Interviewer: The starting design is a 64-residue minibinder against an M15 family metallopeptidase from Catenibacterium.

The target is: DFDKLEIYYQMRPLYDDYSYVDDTEYYIELLKNRGLSDKLIRSFFADACNNYSRYGLTTLMTQANNHEIFLIADPSSLLTTLNDTSYIGAYVPHNLVLMSDIHRLKYAMYLENDAYEALKKMIEAMPDDIAEDFYVKEAYESFNDFQYSNPALAGKDERQLGRTVSIASKSIAYQTFETSALSQWLEAHSYEYGFILRYPKRMASSTNHVYDSHYYRYIGKKTANKIYKENSCIEEYIQKEAVK

The binder is: MEEIVRKIIEVLDKMKENLHKILDELLSAPDSNSEESKELQKMILEMIDKIREFAEEIEKKFRK

The two are predicted to dock like this:
Amino acid sequence: DFDKLEIYYQMRPLYDDYSYVDDTEYYIELLKNRGLSDKLIRSFFADACNNYSRYGLTTLMTQANNHEIFLIADPSSLLTTLNDTSYIGAYVPHNLVLMSDIHRLKYAMYLENDAYEALKKMIEAMPDDIAEDFYVKEAYESFNDFQYSNPALAGKDERQLGRTVSIASKSIAYQTFETSALSQWLEAHSYEYGFILRYPKRMASSTNHVYDSHYYRYIGKKTANKIYKENSCIEEYIQKEAVK
Amino acid sequence: MEEIVRKIIEVLDKMKENLHKILDELLSAPDSNSEESKELQKMILEMIDKIREFAEEIEKKFRK
């Protein structure tokens, strides 16, 4: 028997009024109409209410009427990937920190704490000339940041997960970054610190994204090591784990 | 005070963005290795560093 009481209980803390009652009924019906079982609906809310604010959840559920969009209830997973058909709404990582002590384009740049700490360790390991050439050009970008700059990316870009950095050179033009000693060092060593090159040339069909030499994604040392050794990507890793 | 500091940081960040765009144009140009270009690149990097130092000083002095 489907028990809605737990879902109402999970929704209530997101609100400061009784709107959660009507919203919960509406959201349950939307998910039922998309074909989710009662068990999957409960699981969705358990994850989503833990990961989203009221605004974030409203934005997420607005896309529930788009049959081609997969709604991600738990974007906090280290292996979350986003593509044209997946959506995280106005998700905000819980543990964003200012990127203190990291050379970066703008002062006000943020990263999820685990990725930030790992990035500091990676920079400390760089030879001095590589570290001097390094800066972070992009990091966490909010839903609202994308609404201003490129609305098509809002809720669909992995930078919103807070675990991706775009890295650039002070001495090599952005378009030819892949020719830099910095780029080569990152490809050879980033996995040791839990980062992978997110969009390698070889994996474009699997990632459904063109080659981009600048983007490094934190996924933790264990998984980064496996992906590096297999010359694969997150998508292929997930597929292999699903068969097991 | 917190709002004023935030606005100052926003202005400084826009200045740094614009300087980095100009730097990238210099680095992309056919004459990027000329003595003139390298001198301008150095001056821009020095200016970016000074803006960074100022932002850090403002944050240190007025946000805590």

How does it sit?

Designer: All structures and outcomes here are a model's predictions, plausible but unverified by measurement. The binder lays two helices against the target's loops at H103–A108 and K170–Y174 and the strand residue Y135. Binder I9, D13, A55, E56 and E59 gather around target Y107, while binder D24, L27 and L45 meet the second loop.

Interviewer: Binder H20 touches target L105 and Y135, and binder D24 hydrogen-bonds to the backbone of target Y174. Does the H20E/D24Q candidate hold on more tightly?

Designer: Seemingly yes; it is predicted to, and becomes the running best. E20 still touches L105, hydrogen-bonds to Y135 and forms a salt bridge with target K137. Q24 keeps the backbone bond and also rests against Y174. Charge pairing and longer reach may both help, though their effects cannot be separated.

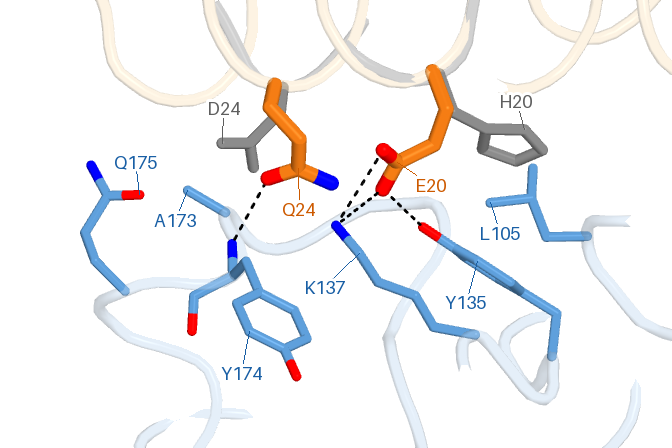
H20E/D24Q is shown with old side chains in gray, new ones in orange, and target residues including L105, Y135, K137 and Y174 in blue. The close-ups each come from a single predicted structure, whose polar contacts are dashed; the text goes by what most predictions agree on, which may be fewer bonds.

Interviewer: Binder D13 touches target K106 and Y107 and hydrogen-bonds to the backbone of Y107 and A108. Binder E17 forms a salt bridge with K106. Is D13Q/E17D favourable or unfavourable for binding?

Designer: Strongly unfavourable, by prediction. The binder cannot be placed reliably, so there are no new contacts to read. Glutamine may be a poor replacement for a short, charged group suited to that backbone, but E17D could contribute.

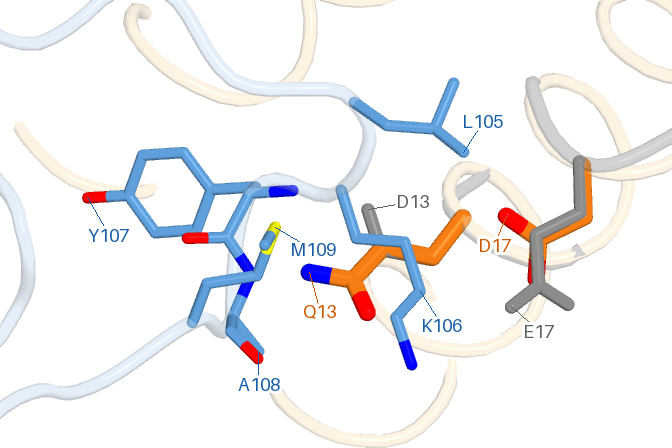
D13Q/E17D is overlaid on the earlier design's pose, beside target K106, Y107 and A108.

Interviewer: Binder E17 pairs with target K106, and binder E59 lies against target Y107. With E17I/E59D, would binding suffer?

Designer: Yes, predicted binding suffers badly, and no dependable pose emerges. Isoleucine cannot form a salt bridge and aspartate has less reach, but neither fact establishes why the loss is so large.

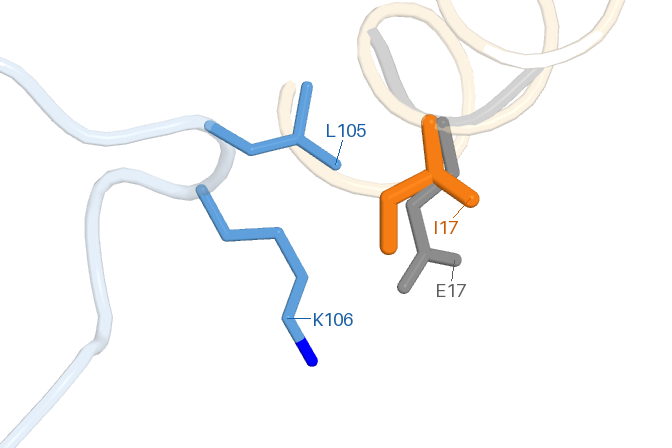
E17I is overlaid on the earlier design's pose, beside target L105 and K106.

Interviewer: Binder K16 touches target L105 and hydrogen-bonds to its backbone, while binder S28 only grazes target A173 and Q175. Does K16Y/S28A make the binder stickier?

Designer: No, it is modelled as less sticky. Y16 loses the bond but spreads across target L105, K106 and Y107. A28 remains peripheral, and binder R52 gains a hydrogen bond to target R104's backbone. These contacts do not explain the decline; perhaps the rigid ring fits awkwardly.

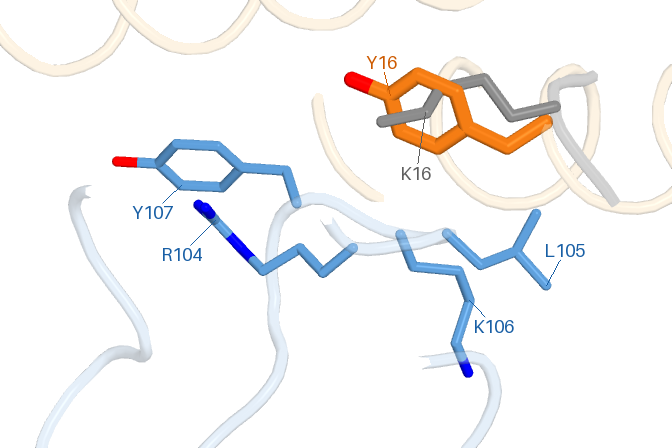
K16Y is shown with target R104, L105, K106 and Y107.

Interviewer: Binder E17 has its bridge to target K106, and binder L45 rests on target K170. What is the expected outcome of E17V/L45W?

Designer: Probably improved binding, making this the running best. V17 keeps touching K106 without the charge pair. W45 spans target Y135 and K170 and hydrogen-bonds to K170's backbone. The broad indole plausibly buries more surface, although the gain belongs to the substitutions jointly.

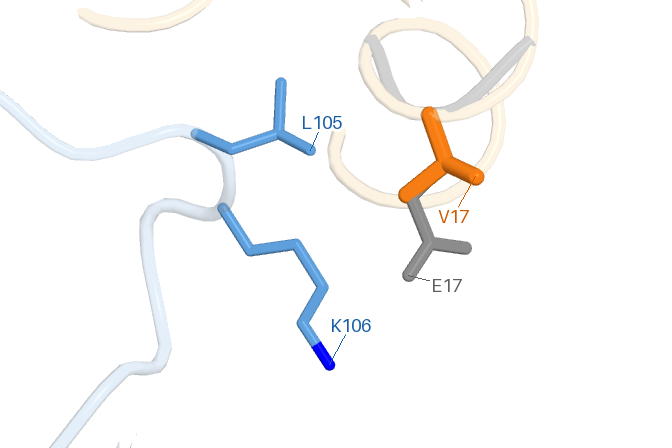
E17V is shown with target L105 and K106.

Interviewer: Binder E20 engages target L105, Y135 and K137, and binder E56 touches target Y107. Does E20D/E56M hold on more tightly?

Designer: Seemingly not; its predicted grip loosens. D20 retains the hydrogen bond and salt bridge but no longer nestles against K137, and M56 scarcely reaches Y107. Looser packing at either site could be responsible.

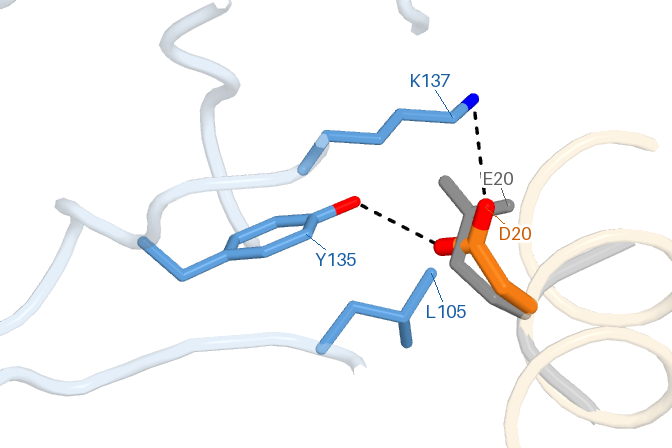
E20D is shown with target L105, Y135 and K137.

Interviewer: Binder E59 lies against target Y107. Is E59M favourable or unfavourable?

Designer: Neither; it looks neutral in the prediction and is not kept. Methionine also meets the ring, suggesting that this contact does not require a negative charge.

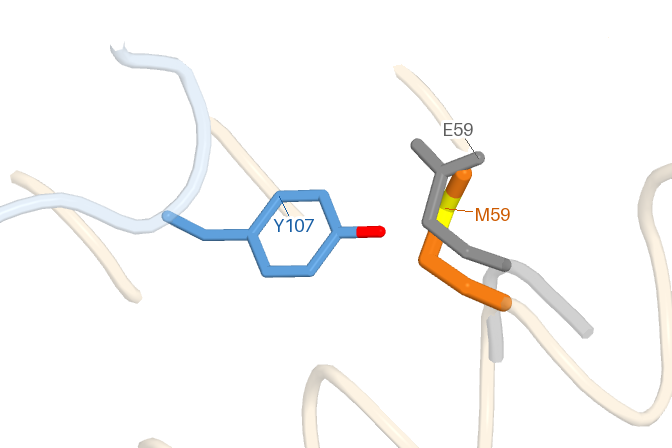
E59M is shown with target Y107.

Interviewer: Binder Q24 touches target Y174 and bonds to its backbone. With Q24V, would binding suffer?

Designer: Yes, it is expected to suffer. Valine still touches Y174, but its side chain cannot hydrogen-bond. Since this substitution comes alone, the missing bond is a likely cause.

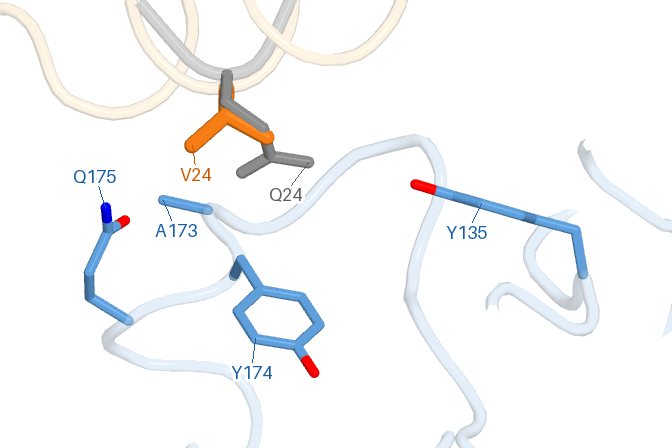
Q24V is shown with target Y135, A173, Y174 and Q175.

Interviewer: Take binder Q24, at target Y174, together with binder E59, at target Y107. Does Q24V/E59K make the binder stickier?

Designer: No, it is predicted to be far less sticky, with no trustworthy placement. The loss exceeds that of Q24V alone, so lysine seems to add harm, possibly by bringing positive charge toward a target loop already carrying R104 and K106.

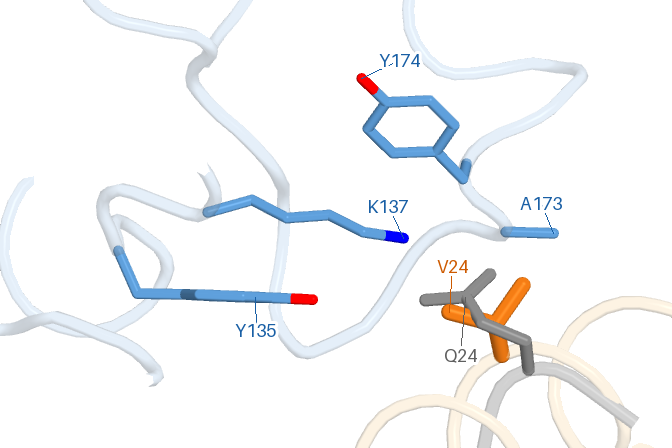
Q24V is overlaid on the earlier design's pose, beside target Y135, K137, A173 and Y174.

Interviewer: Binder D13 bonds to the target backbone at Y107 and A108, and binder L27 sits against target S171 and A173. What is the expected outcome of D13Y/L27Y?

Designer: Probably greatly diminished binding, and the pose is uncertain. Tyrosine is unlikely to reproduce aspartate's backbone bonds, and either new ring might crowd its loop.

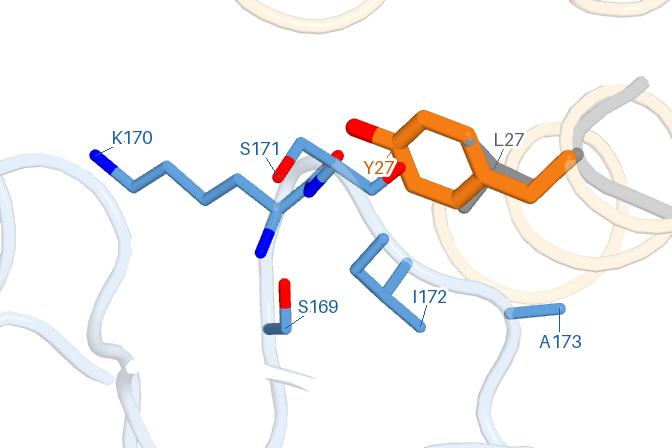
L27Y is overlaid on the earlier design's pose, beside target K170, S171, I172 and A173.

Interviewer: Binder I9 touches target Y107, next to those bonds from binder D13. Does I9T/D13G hold on more tightly?

Designer: Seemingly not; its modelled grip loosens drastically, leaving no convincing arrangement. Threonine offers less hydrophobic surface, while glycine removes the carboxylate and tends to destabilise helices. Repeated losses when D13 changes suggest an anchor, though each involves another substitution.

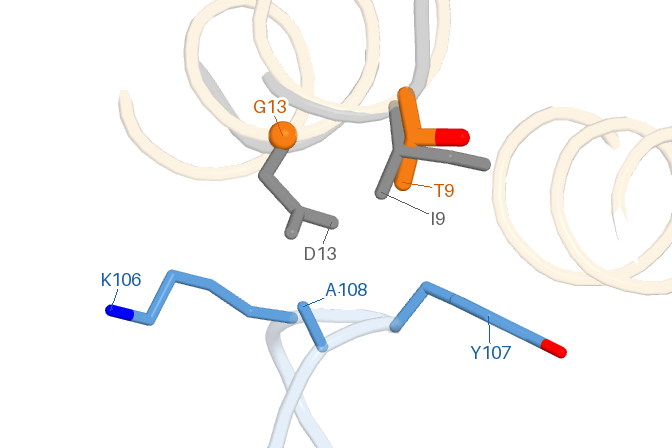
I9T/D13G is overlaid on the earlier design's pose, beside target K106, Y107 and A108.

Interviewer: Binder K16 touches target L105 and bonds to its backbone. Is K16M favourable or unfavourable?

Designer: Favourable, by prediction, and it becomes the running best. M16 gives up the bond and lies along target L105, K106 and Y107. Binder I48 now reaches L105, and binder R52 touches target R104 and bonds to its backbone, while binder W45 loses its bond to target K170. Tyrosine reaches the same residues as methionine, so the advantage may lie in shedding positive charge while staying flexible.

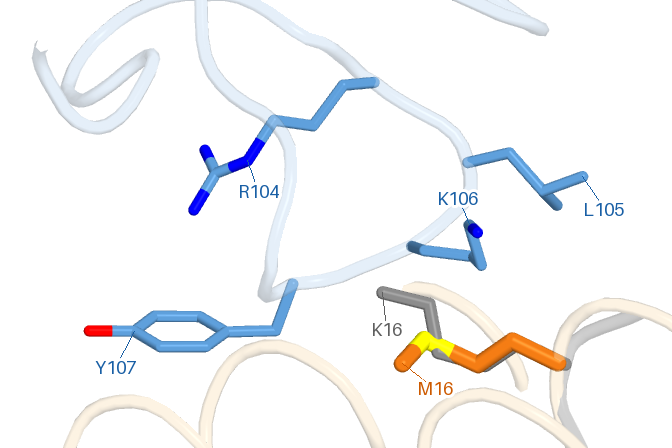
K16M is shown with target R104, L105, K106 and Y107.

Interviewer: Binder R52 touches target R104 and Y107, with that bond to R104's backbone. With R52M, would binding suffer?

Designer: No, it is predicted to hold steady, and the running best stays. M52 loses the bond but touches target R104, K106 and Y107. Target L105 gains contact with binder V17 and loses it with M16 and I48. These exchanges may cancel out.

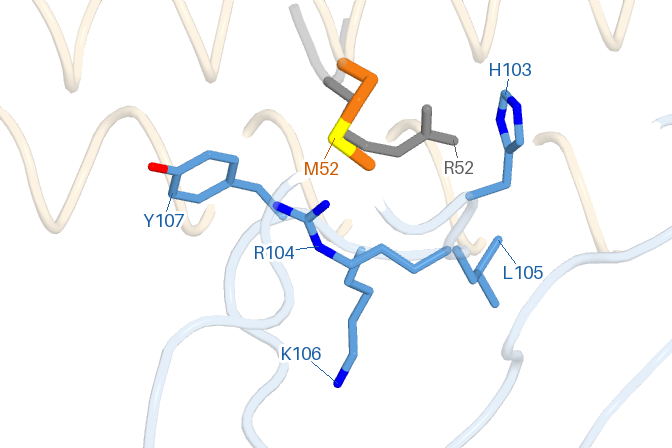
R52M is shown with target R104, L105, K106 and Y107.

Interviewer: Binder R52 meets target R104 and, like binder E59, target Y107. Does R52M/E59D make the binder stickier?

Designer: No, it is modelled as about equally sticky and is not kept. The R52M contact shifts recur, and D59 touches and hydrogen-bonds to Y107 without evident benefit. Aspartate is tolerated here, so the E17I/E59D loss may reflect isoleucine or that particular combination and background.

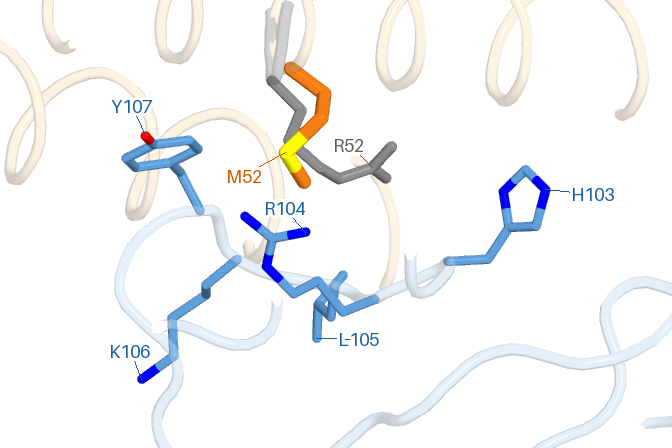
R52M is shown with target H103 through Y107.

Interviewer: Binder R52 bonds to target R104's backbone and leans on R104 and Y107. What is the expected outcome of R52K?

Designer: Probably unchanged binding, so arginine stays. K52 keeps those contacts and adds a bond to target L105's backbone, while binder M16 and I48 lose touch with L105. The position seems to accept several long, flexible side chains.

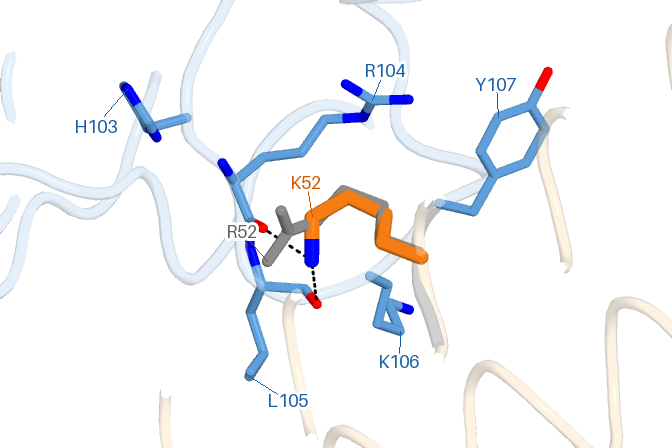
R52K is shown with target R104, L105, K106 and Y107.

Interviewer: Binder M16 lies along target L105, K106 and Y107. Does M16D hold on more tightly?

Designer: Seemingly not; its predicted grip stays similar, and methionine remains. D16 only brushes L105, while binder R52 gains contact with K106 and comes close to the like charge of target R104. Attraction between aspartate and this positive loop might offset the lost packing, though the contacts do not show it.

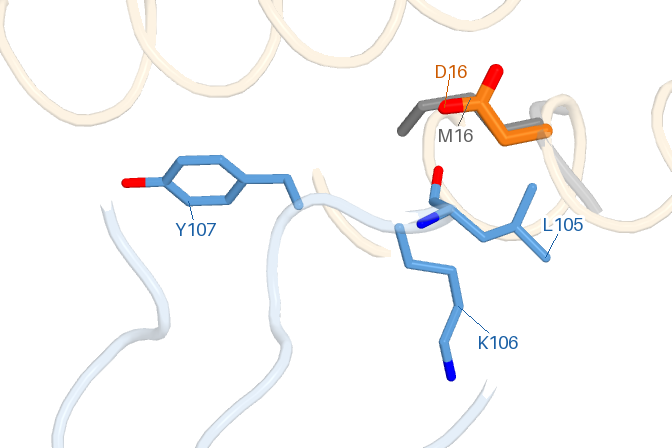
M16D is shown with target L105, K106 and Y107.

Interviewer: Which design is best overall?

Designer: The one carrying K16M/E17V/H20E/D24Q/L45W, which has a confidently modelled interface and is predicted to bind far better than the start.

Its sequence is: MEEIVRKIIEVLDKMMVNLEKILQELLSAPDSNSEESKELQKMIWEMIDKIREFAEEIEKKFRK

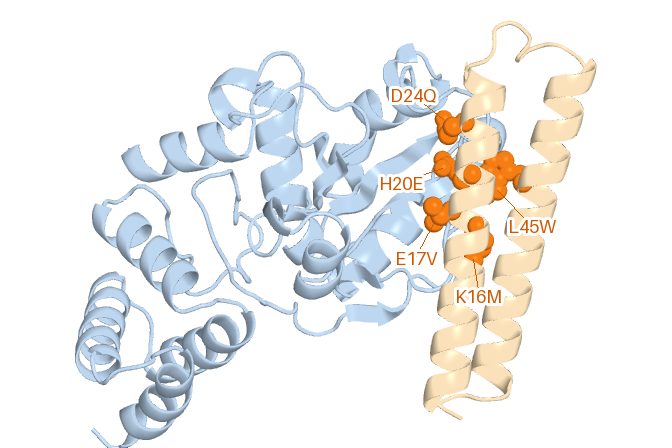
The whole final complex is shown with the target in pale blue, the binder in pale orange and side chains that differ from the start as orange spheres.

Interviewer: What does this target want from a binder?

Designer: The predictions favour polar side chains of the right reach along the first helix: D13 for the target backbone at Y107 and A108, E20 for target Y135 and K137, and Q24 for target Y174's backbone. Of these, only Q24 is probed alone.

Around them they favour hydrophobic cover, with binder I9 on target Y107, V17 on target K106, L27 on target S171 and A173, and W45 across target Y135 and K170, although this evidence comes from paired substitutions. At binder position 16, methionine beats lysine, and aspartate does about as well as methionine. Binder positions 52 and 59 are more permissive, and extra hydrogen bonds there bring no clear gain.

The predictions argue against replacing binder D13 or removing Q24's hydrogen bond. More tentatively, they discourage tyrosine at binder position 16, isoleucine at 17, lysine at 59, and shortening E20 while weakening the contact made by E56.